A minibinder against a bacterial glutathione S-transferase

The binder covered a largely hydrophobic surface of a bacterial glutathione S-transferase, formed by helices and their adjoining loops, with a few basic residues at its margins. The binder was a helical protein of 72 residues.

Target sequence: MITLYGFGKGMGTLDPSPFVLKTHTYLRLAKLEYQVVNRIGNLQKAPKGKLPFADIDGKRIADSSFIIEYLTDHYQITLDDWLTEEQKALAFLVSKALEEHFYWCLVWMRWVDPAGWEQISRVFFGGLPFPLRALVPLVARSGVVKASKSQGIGRHNRDEILKIAEKTLRYLSVFLADKAYMMGDKPCSLDATGYGFLAQTILTEFDSDVCEMARQHENLVAYCRRMQEEFFPE

Starting binder sequence: ETIEELENEFKSEEFLNFMRYYFRIEDGGGFDQEDLDLFFFFLYFFDNTDEEKLFYLKKFKIFYEEAKRRLN

Backbone model:
Amino acid sequence: MITLYGFGKGMGTLDPSPFVLKTHTYLRLAKLEYQVVNRIGNLQKAPKGKLPFADIDGKRIADSSFIIEYLTDHYQITLDDWLTEEQKALAFLVSKALEEHFYWCLVWMRWVDPAGWEQISRVFFGGLPFPLRALVPLVARSGVVKASKSQGIGRHNRDEILKIAEKTLRYLSVFLADKAYMMGDKPCSLDATGYGFLAQTILTEFDSDVCEMARQHENLVAYCRRMQEEFFPE
Amino acid sequence: ETIEELENEFKSEEFLNFMRYYFRIEDGGGFDQEDLDLFFFFLYFFDNTDEEKLFYLKKFKIFYEEAKRRLN
Repeated sequence: MITLYGFGKGMGTLDPSPFVLKTHTYLRLAKLEYQVVNRIGNLQKAPKGKLPFADIDGKRIADSSFIIEYLTDHYQITLDDWLTEEQKALAFLVSKALEEHFYWCLVWMRWVDPAGWEQISRVFFGGLPFPLRALVPLVARSGVVKASKSQGIGRHNRDEILKIAEKTLRYLSVFLADKAYMMGDKPCSLDATGYGFLAQTILTEFDSDVCEMARQHENLVAYCRRMQEEFFPE
Repeated sequence: ETIEELENEFKSEEFLNFMRYYFRIEDGGGFDQEDLDLFFFFLYFFDNTDEEKLFYLKKFKIFYEEAKRRLN
């Protein structure tokens, strides 16, 4: 009895939100059956004003990390039990580099960079009736730009942001090396974050210099293809 | 006009009924509360100043007044 609330399929992945896609990926790695409710209106119902949130046996939980922690405890998931304590620590640190820093490079490429903004506005808001189709994107973009400046990424110029993205992708490629999954020859919960964020640059139909940078790393491309074929066959 | 006055206007049944009628005629679709709620969600979810909120509310007001003029 798991219902995941997301935006819905778009731009070449099952969900254009890396946190929603991360949660999809975890559910599939854990072999949990679930259903999905996809619509932009889910934002108005979200306990924290963000997607994803999930209903799990009558309990509503927001935030992808808290959803995953709850699922792991509630269903006694053993996905990470083969990891050493050192490996768990490393997986946590790598996940934070993606979720708390690289994420903001994705926000910038989509909402701030003009070429990306044209694409995002069409995908998320193109179905609204006029004048909301014009007004809602302006309000949302203004808010995202402010949030990016408050976080810090939005205080950097374009070249500096691209340097942060390049460095993250380069060291993630080094970290993956020739492994089948992020921590070895078996998947773990880090692969939910890994796929959730990398797919948004490598498998997306979205055009950006950040996406082109990601695709230069052959092992990251192969990783995303392998994860998609194995866990997202539809 | 103040933010409160504009917000009260956009929550009124007069406004909502007009917008549903307008979109039925002009767009062939619908205007519903969920679409309007999304506008207010973004207006208040972010740290907008009163000046910024007023700017967006006034833009919506201009459309509403023009739409009324066109149909009357």

Every structure and binding outcome here was predicted by computation, and none was measured.

In the starting model, the binder's third helix and the following loop laid L38, F39, F41, F42, F45 and F46 across the target. Its second and fourth helices met the target's P129, F130 and P131 loop, and the fourth also ran along target L135, L138 and V139. Binder E34 and E52 formed salt bridges with target R39 and K146, respectively. Each candidate carried one or two swaps and was compared with the parent, the best design up to that point.

The first candidate combined F23Y and D47F, and predicted binding was much weaker. Binder Y23 kept its packing on target P129 and F130 and added a hydrogen bond to the F130 backbone. Binder F47 lay against target S142 and K146, but the backbone hydrogen bond from this position to K146 was gone, and binder F42 lost touch with target F125 and V139. The new contacts may have come at the cost of the central fit. The starting design remained the parent.

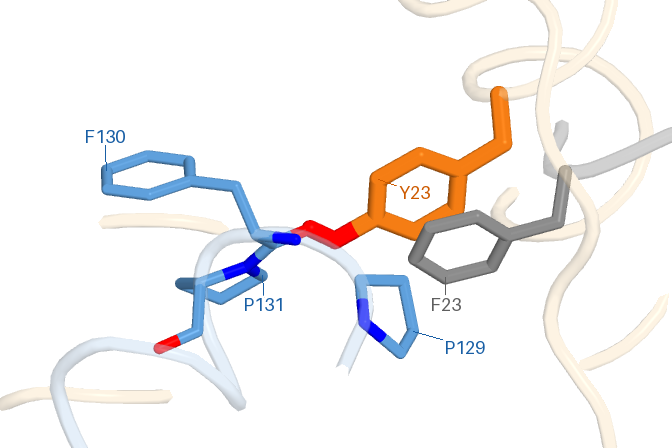
F23Y beside target P129, F130 and P131, with the old side chain in gray, the new one in orange and target residues in blue. Throughout, dashed lines are the polar contacts of just the one model drawn; the text follows the consensus of the predictions, so the two can differ.

E34S with L38F was predicted to weaken binding greatly. Serine, short and uncharged, kept neither the salt bridge from binder E34 to target R39 nor its backbone hydrogen bond to target Q44. Binder F38 retained target I40, L128 and V136 while exchanging Q44 for F125. Either the missing charge or the bulkier ring could have been responsible, and both swaps were dropped.

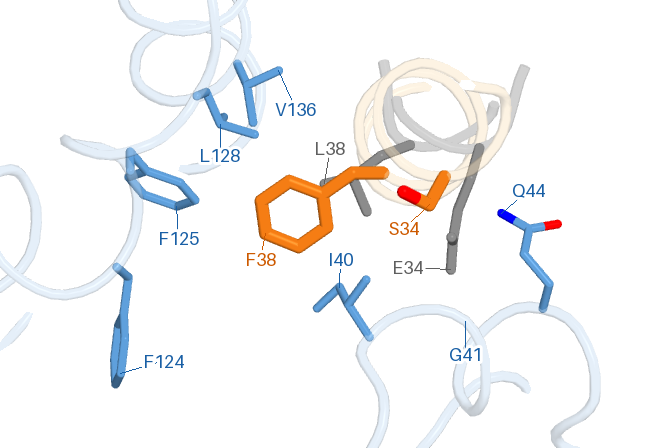
L38F and E34S, with target residues including I40, Q44, F125, L128 and V136.

I25V was predicted to be neutral. Neither residue at this position in the binder's second helix made a lasting contact with the target, so one methyl group apparently mattered little. The parent was unchanged.

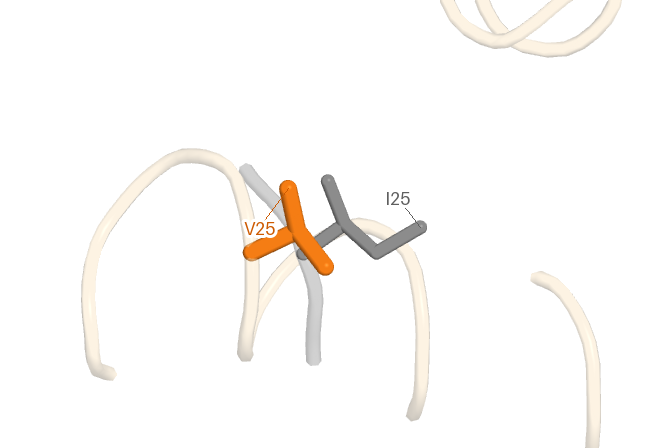
I25V, with no target residue near enough to be drawn.

With K11Q and N48F, predicted binding was stronger. Binder position 11, in the first helix, stayed clear of the target. In the loop after the third helix, N48 gave up a hydrogen bond to target K146, and the new phenylalanine settled against target V139, S142 and G143. Binder Y56 also gained a hydrogen bond to S142. Glycine leaves room for a ring to lie close to a helix, making N48F the likelier cause, although it was not tested alone. This candidate became the parent.

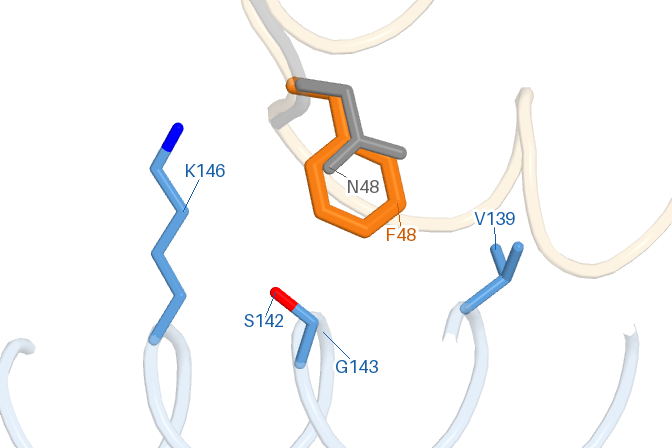
N48F with target V139, S142, G143 and K146.

F63W, on its own, was predicted to strengthen binding. The tryptophan in the binder's fourth helix covered the same target residues as the phenylalanine, F130 and P131. Its broader ring may have fitted this aromatic and proline pair better. That was an inference, since no new partner appeared and binder F31, D35 and L38 lost contacts with target L132, P129 and L128, respectively. W63 was carried forward.

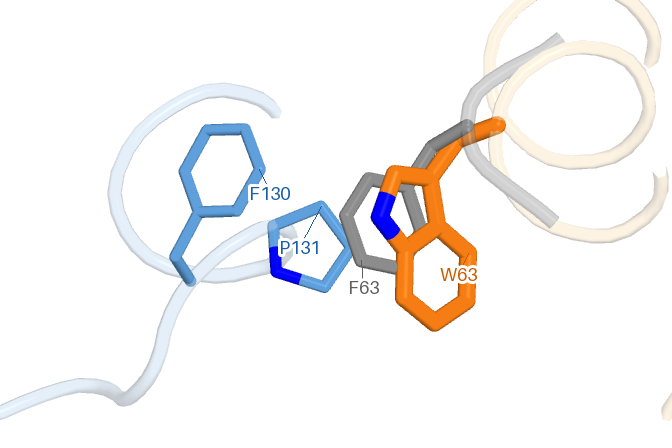
F63W with target F130 and P131.

Pairing F23W with Y56M left predicted binding about the same. Binder W23 kept target P129, traded packing on F130 and P131 for L132, and hydrogen bonded to the F130 backbone. Binder M56 preserved the nonpolar contact with target L138 and V139 but lost the hydrogen bond to S142, while binder F42 slipped off target F125. Gains and losses may have balanced, and neither swap was kept.

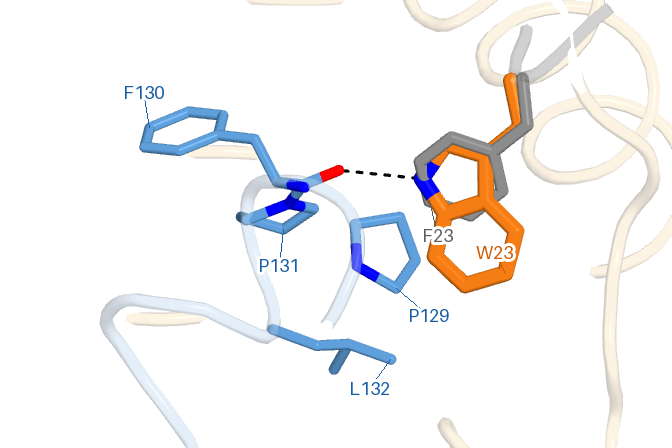
F23W with target P129, F130, P131 and L132.

D35A together with E52F was predicted to be strongly deleterious. In the parent, binder D35 rested against target L128 and binder E52 paired with target K146. The candidate could not be placed reliably on the target, so its contacts were unknown. Phenylalanine cannot form a salt bridge, which offered one explanation, but the loss of D35 could also have contributed. The pair was discarded.

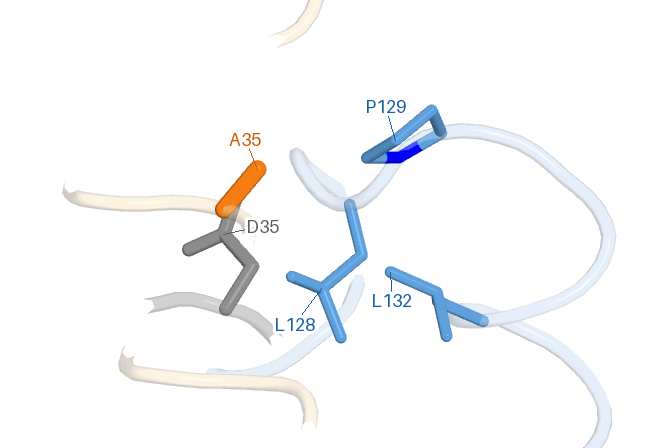
D35A with target L128, P129 and L132.

Predicted binding was weaker with F10A, which was not kept. Position 10, in the binder's first helix, had no persistent target contact before or after, so the interface did not explain the result. The large ring may have supported the binder's own fold.

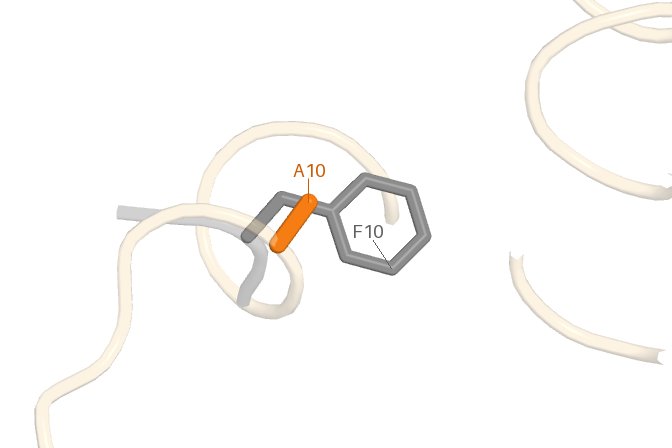
F10A, with no target residue close enough to appear.

L43A was predicted to weaken binding sharply. Binder L43, in the third helix, had packed against target V139, and with alanine there was no dependable model of the complex. Shortening the side chain probably left a gap at the interface, within the binder's core, or both. The leucine stayed.

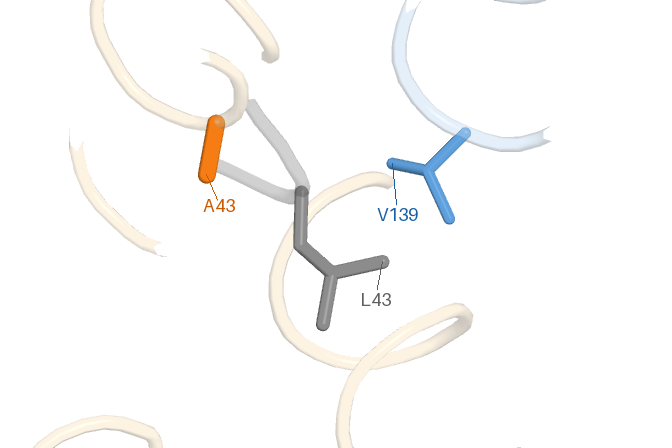
L43A with target V139.

For F42Y with Y56S, predicted binding was much weaker. Binder Y42 still met target V136 and A140 but no longer F125, and its hydroxyl may have suited this nonpolar patch poorly. Binder S56 only grazed target V139, where the tyrosine had covered L138 and V139 and hydrogen bonded to S142. Binder F23 also lost target P131. Both swaps reduced hydrophobic contact, so their effects could not be separated, and neither was retained.

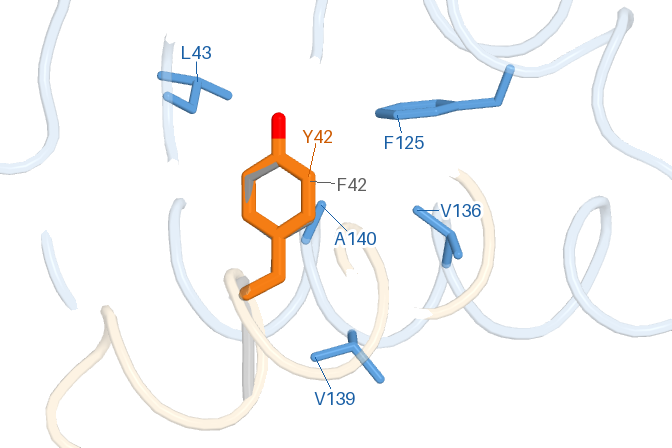
F42Y with target L43, F125, V136, V139 and A140.

The combination of D27M and W63F was predicted to weaken binding. Binder M27 packed against target F130, whereas the aspartate had only brushed P129. Binder F63 still met target F130 and P131, and the earlier contacts of binder F31, D35 and L38 returned, while binder E34 lost target G41 and binder L43 lost target V139. Since F63W alone had been favorable, its reversal was the simplest explanation. The parent stood.

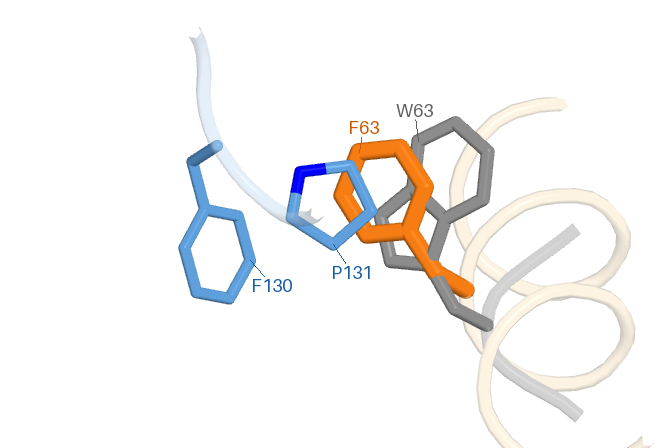
W63F with target F130 and P131.

L38E and F48V together were predicted to be highly deleterious, and no trustworthy bound arrangement emerged. The first swap put a charge where binder L38 had lain against target I40 and V136. The second removed the ring that had covered target V139, S142 and G143. Burying a carboxylate is costly and valine has little reach, so either could have disrupted the complex. Both were set aside.

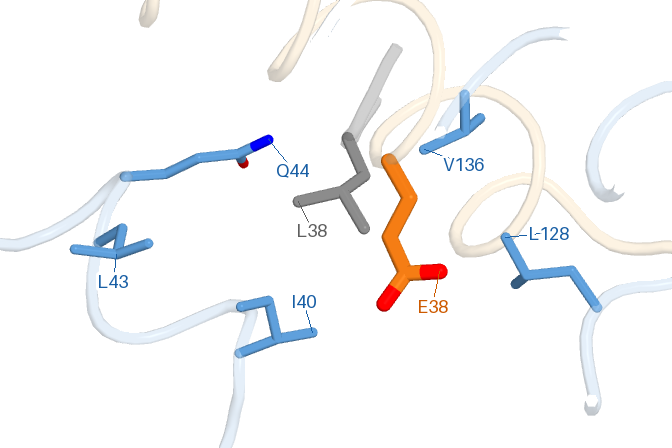
L38E with target I40, L43, Q44, L128 and V136.

A candidate carrying F23A and Y56L had much weaker predicted binding and was dropped. Binder A23 scarcely reached target P129, where the phenylalanine had spanned P129 to P131. Binder L56 kept target L138 and V139 without the hydrogen bond to S142. Binder Y22 and D27 made new contacts with target F130, and D27 formed a salt bridge with target R133, evidently without compensating. Methionine at 56 had lost the same hydrogen bond in a neutral candidate, which pointed tentatively to the missing ring at 23.

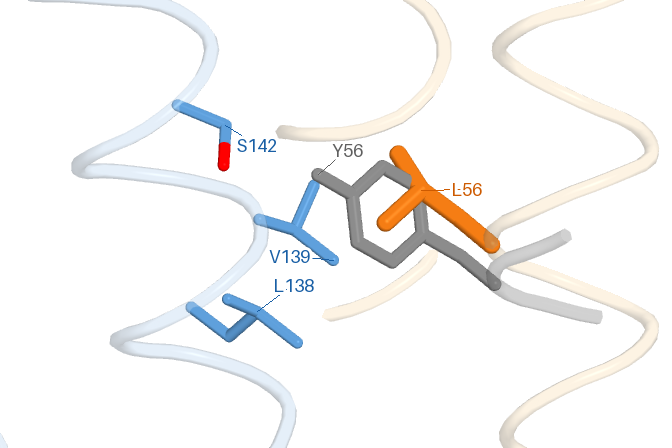
Y56L with target L138, V139 and S142.

E26I plus F60L was predicted to be neutral. Binder position 26 made no sustained target contact with either residue. In the fourth helix, L60 kept target L135 but lost P131, as binder F23 also did, while binder K59 gained contact with L135. A smaller hydrophobic residue seemed adequate at 60, but the parent was retained.

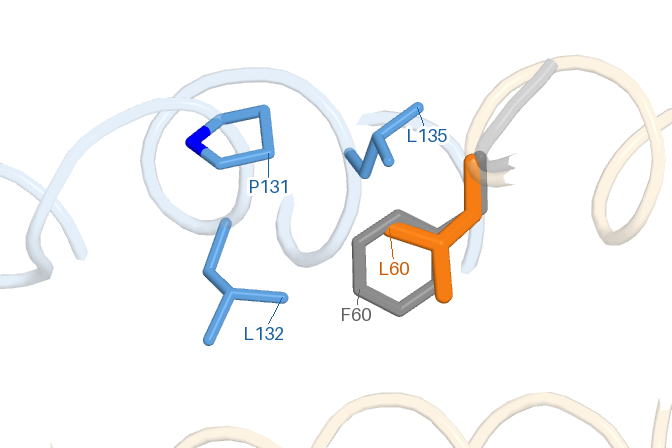
F60L with target P131, L132 and L135.

Predicted binding hardly changed with D35W and Y56F. Binder W35 extended its reach from target L128 to P129 and L132. Binder F56 kept target L138 and V139 and packed against S142 instead of hydrogen bonding to it. The tyrosine hydroxyl therefore looked dispensable, unless the added packing at 35 masked its loss. Neither swap was carried forward.

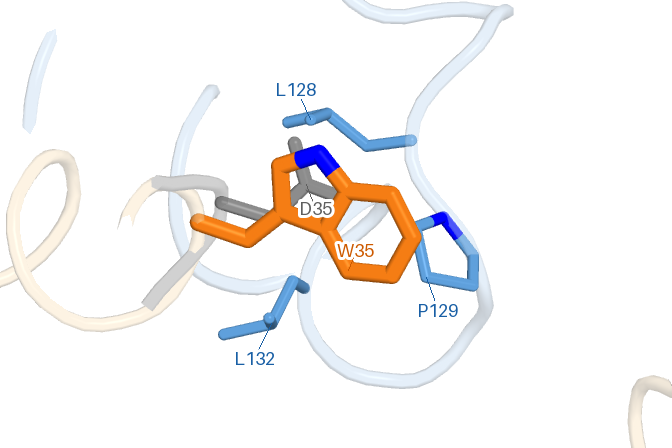
D35W with target L128, P129 and L132.

F45V with F46L was predicted to weaken binding severely, leaving the binder without a reliable position on the target. Binder F45 had lain against target G49 and K50, and binder F46 against target A140, G143 and V144. Flat rings can cover such glycine-containing surfaces, and the smaller branched side chains probably could not, though the two swaps were not separated. Both phenylalanines were kept.

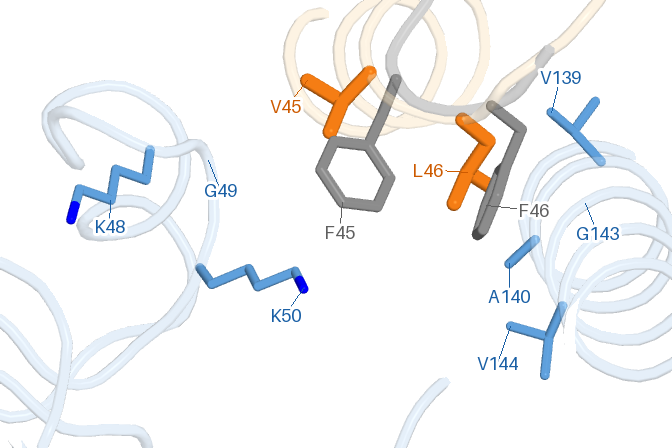
F46L and F45V with target K48, G49, K50, V139, A140, G143 and V144.

D27Y with F60L was predicted to be beneficial. Binder Y27, in the second helix, packed against target P129 and hydrogen bonded to the F130 backbone, where the aspartate had made only glancing contact. Binder L60 again kept target L135 and lost P131. Binder Y22 gained packing and a hydrogen bond at F130, and binder L36 reached target L132, while binder F23 and F42 lost target P131 and F125, respectively. Because F60L had earlier appeared in a neutral pair, the tyrosine was the more probable source of the gain, though it was not isolated. Both swaps were kept.

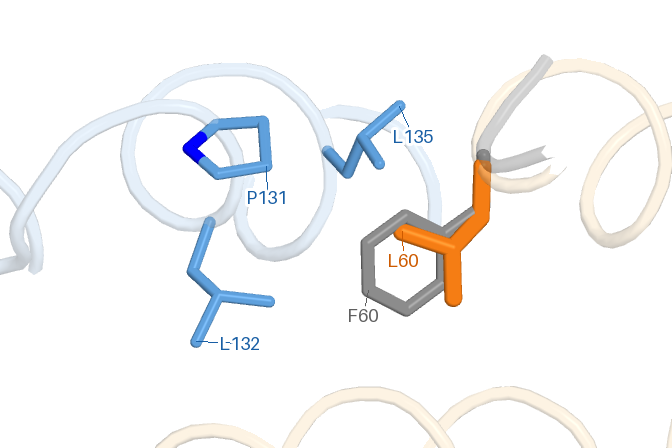
F60L beside target P131, L132 and L135.

That candidate was the best overall. It carried K11Q, D27Y, N48F, F60L and F63W, and its predicted binding was much stronger than that of the starting design, with a confidently modelled interface.

Final binder sequence: ETIEELENEFQSEEFLNFMRYYFRIEYGGGFDQEDLDLFFFFLYFFDFTDEEKLFYLKKLKIWYEEAKRRLN

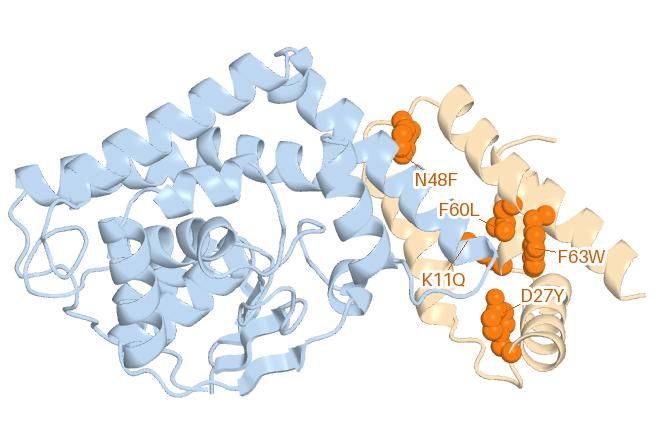
The final complex, with the target in pale blue, the binder in pale orange and side chains differing from the start as orange spheres.

Overall, the predictions favored a hydrophobic center on the binder: leucine at 38 against target I40 and V136, phenylalanine at 42 and leucine at 43 around target V139, and phenylalanines at 45, 46 and 48 over the surfaces around target G49 and G143. Binder F39 and F41 also belonged to this center but were never varied. At the target's P129 to P131 loop, they favored tryptophan at binder 63, tyrosine at 27 and a retained ring at 23. Binder 56 and 60 appeared to accept several sizeable, largely nonpolar side chains. At the margins, the preferred designs kept binder E34 and E52 opposite target R39 and K146, and the backbone hydrogen bond from binder D47 to K146.

The predictions disfavored shrinking binder L43 or F10, even though F10 lay away from the target. Less certainly, because the swaps came in pairs, they disfavored smaller residues at the aromatic positions 23, 45, 46 and 48, polar or charged groups in the hydrophobic center, and removal of the flanking acids. Added contacts were not enough in themselves, and were most promising when the central packing and salt bridges stayed largely in place.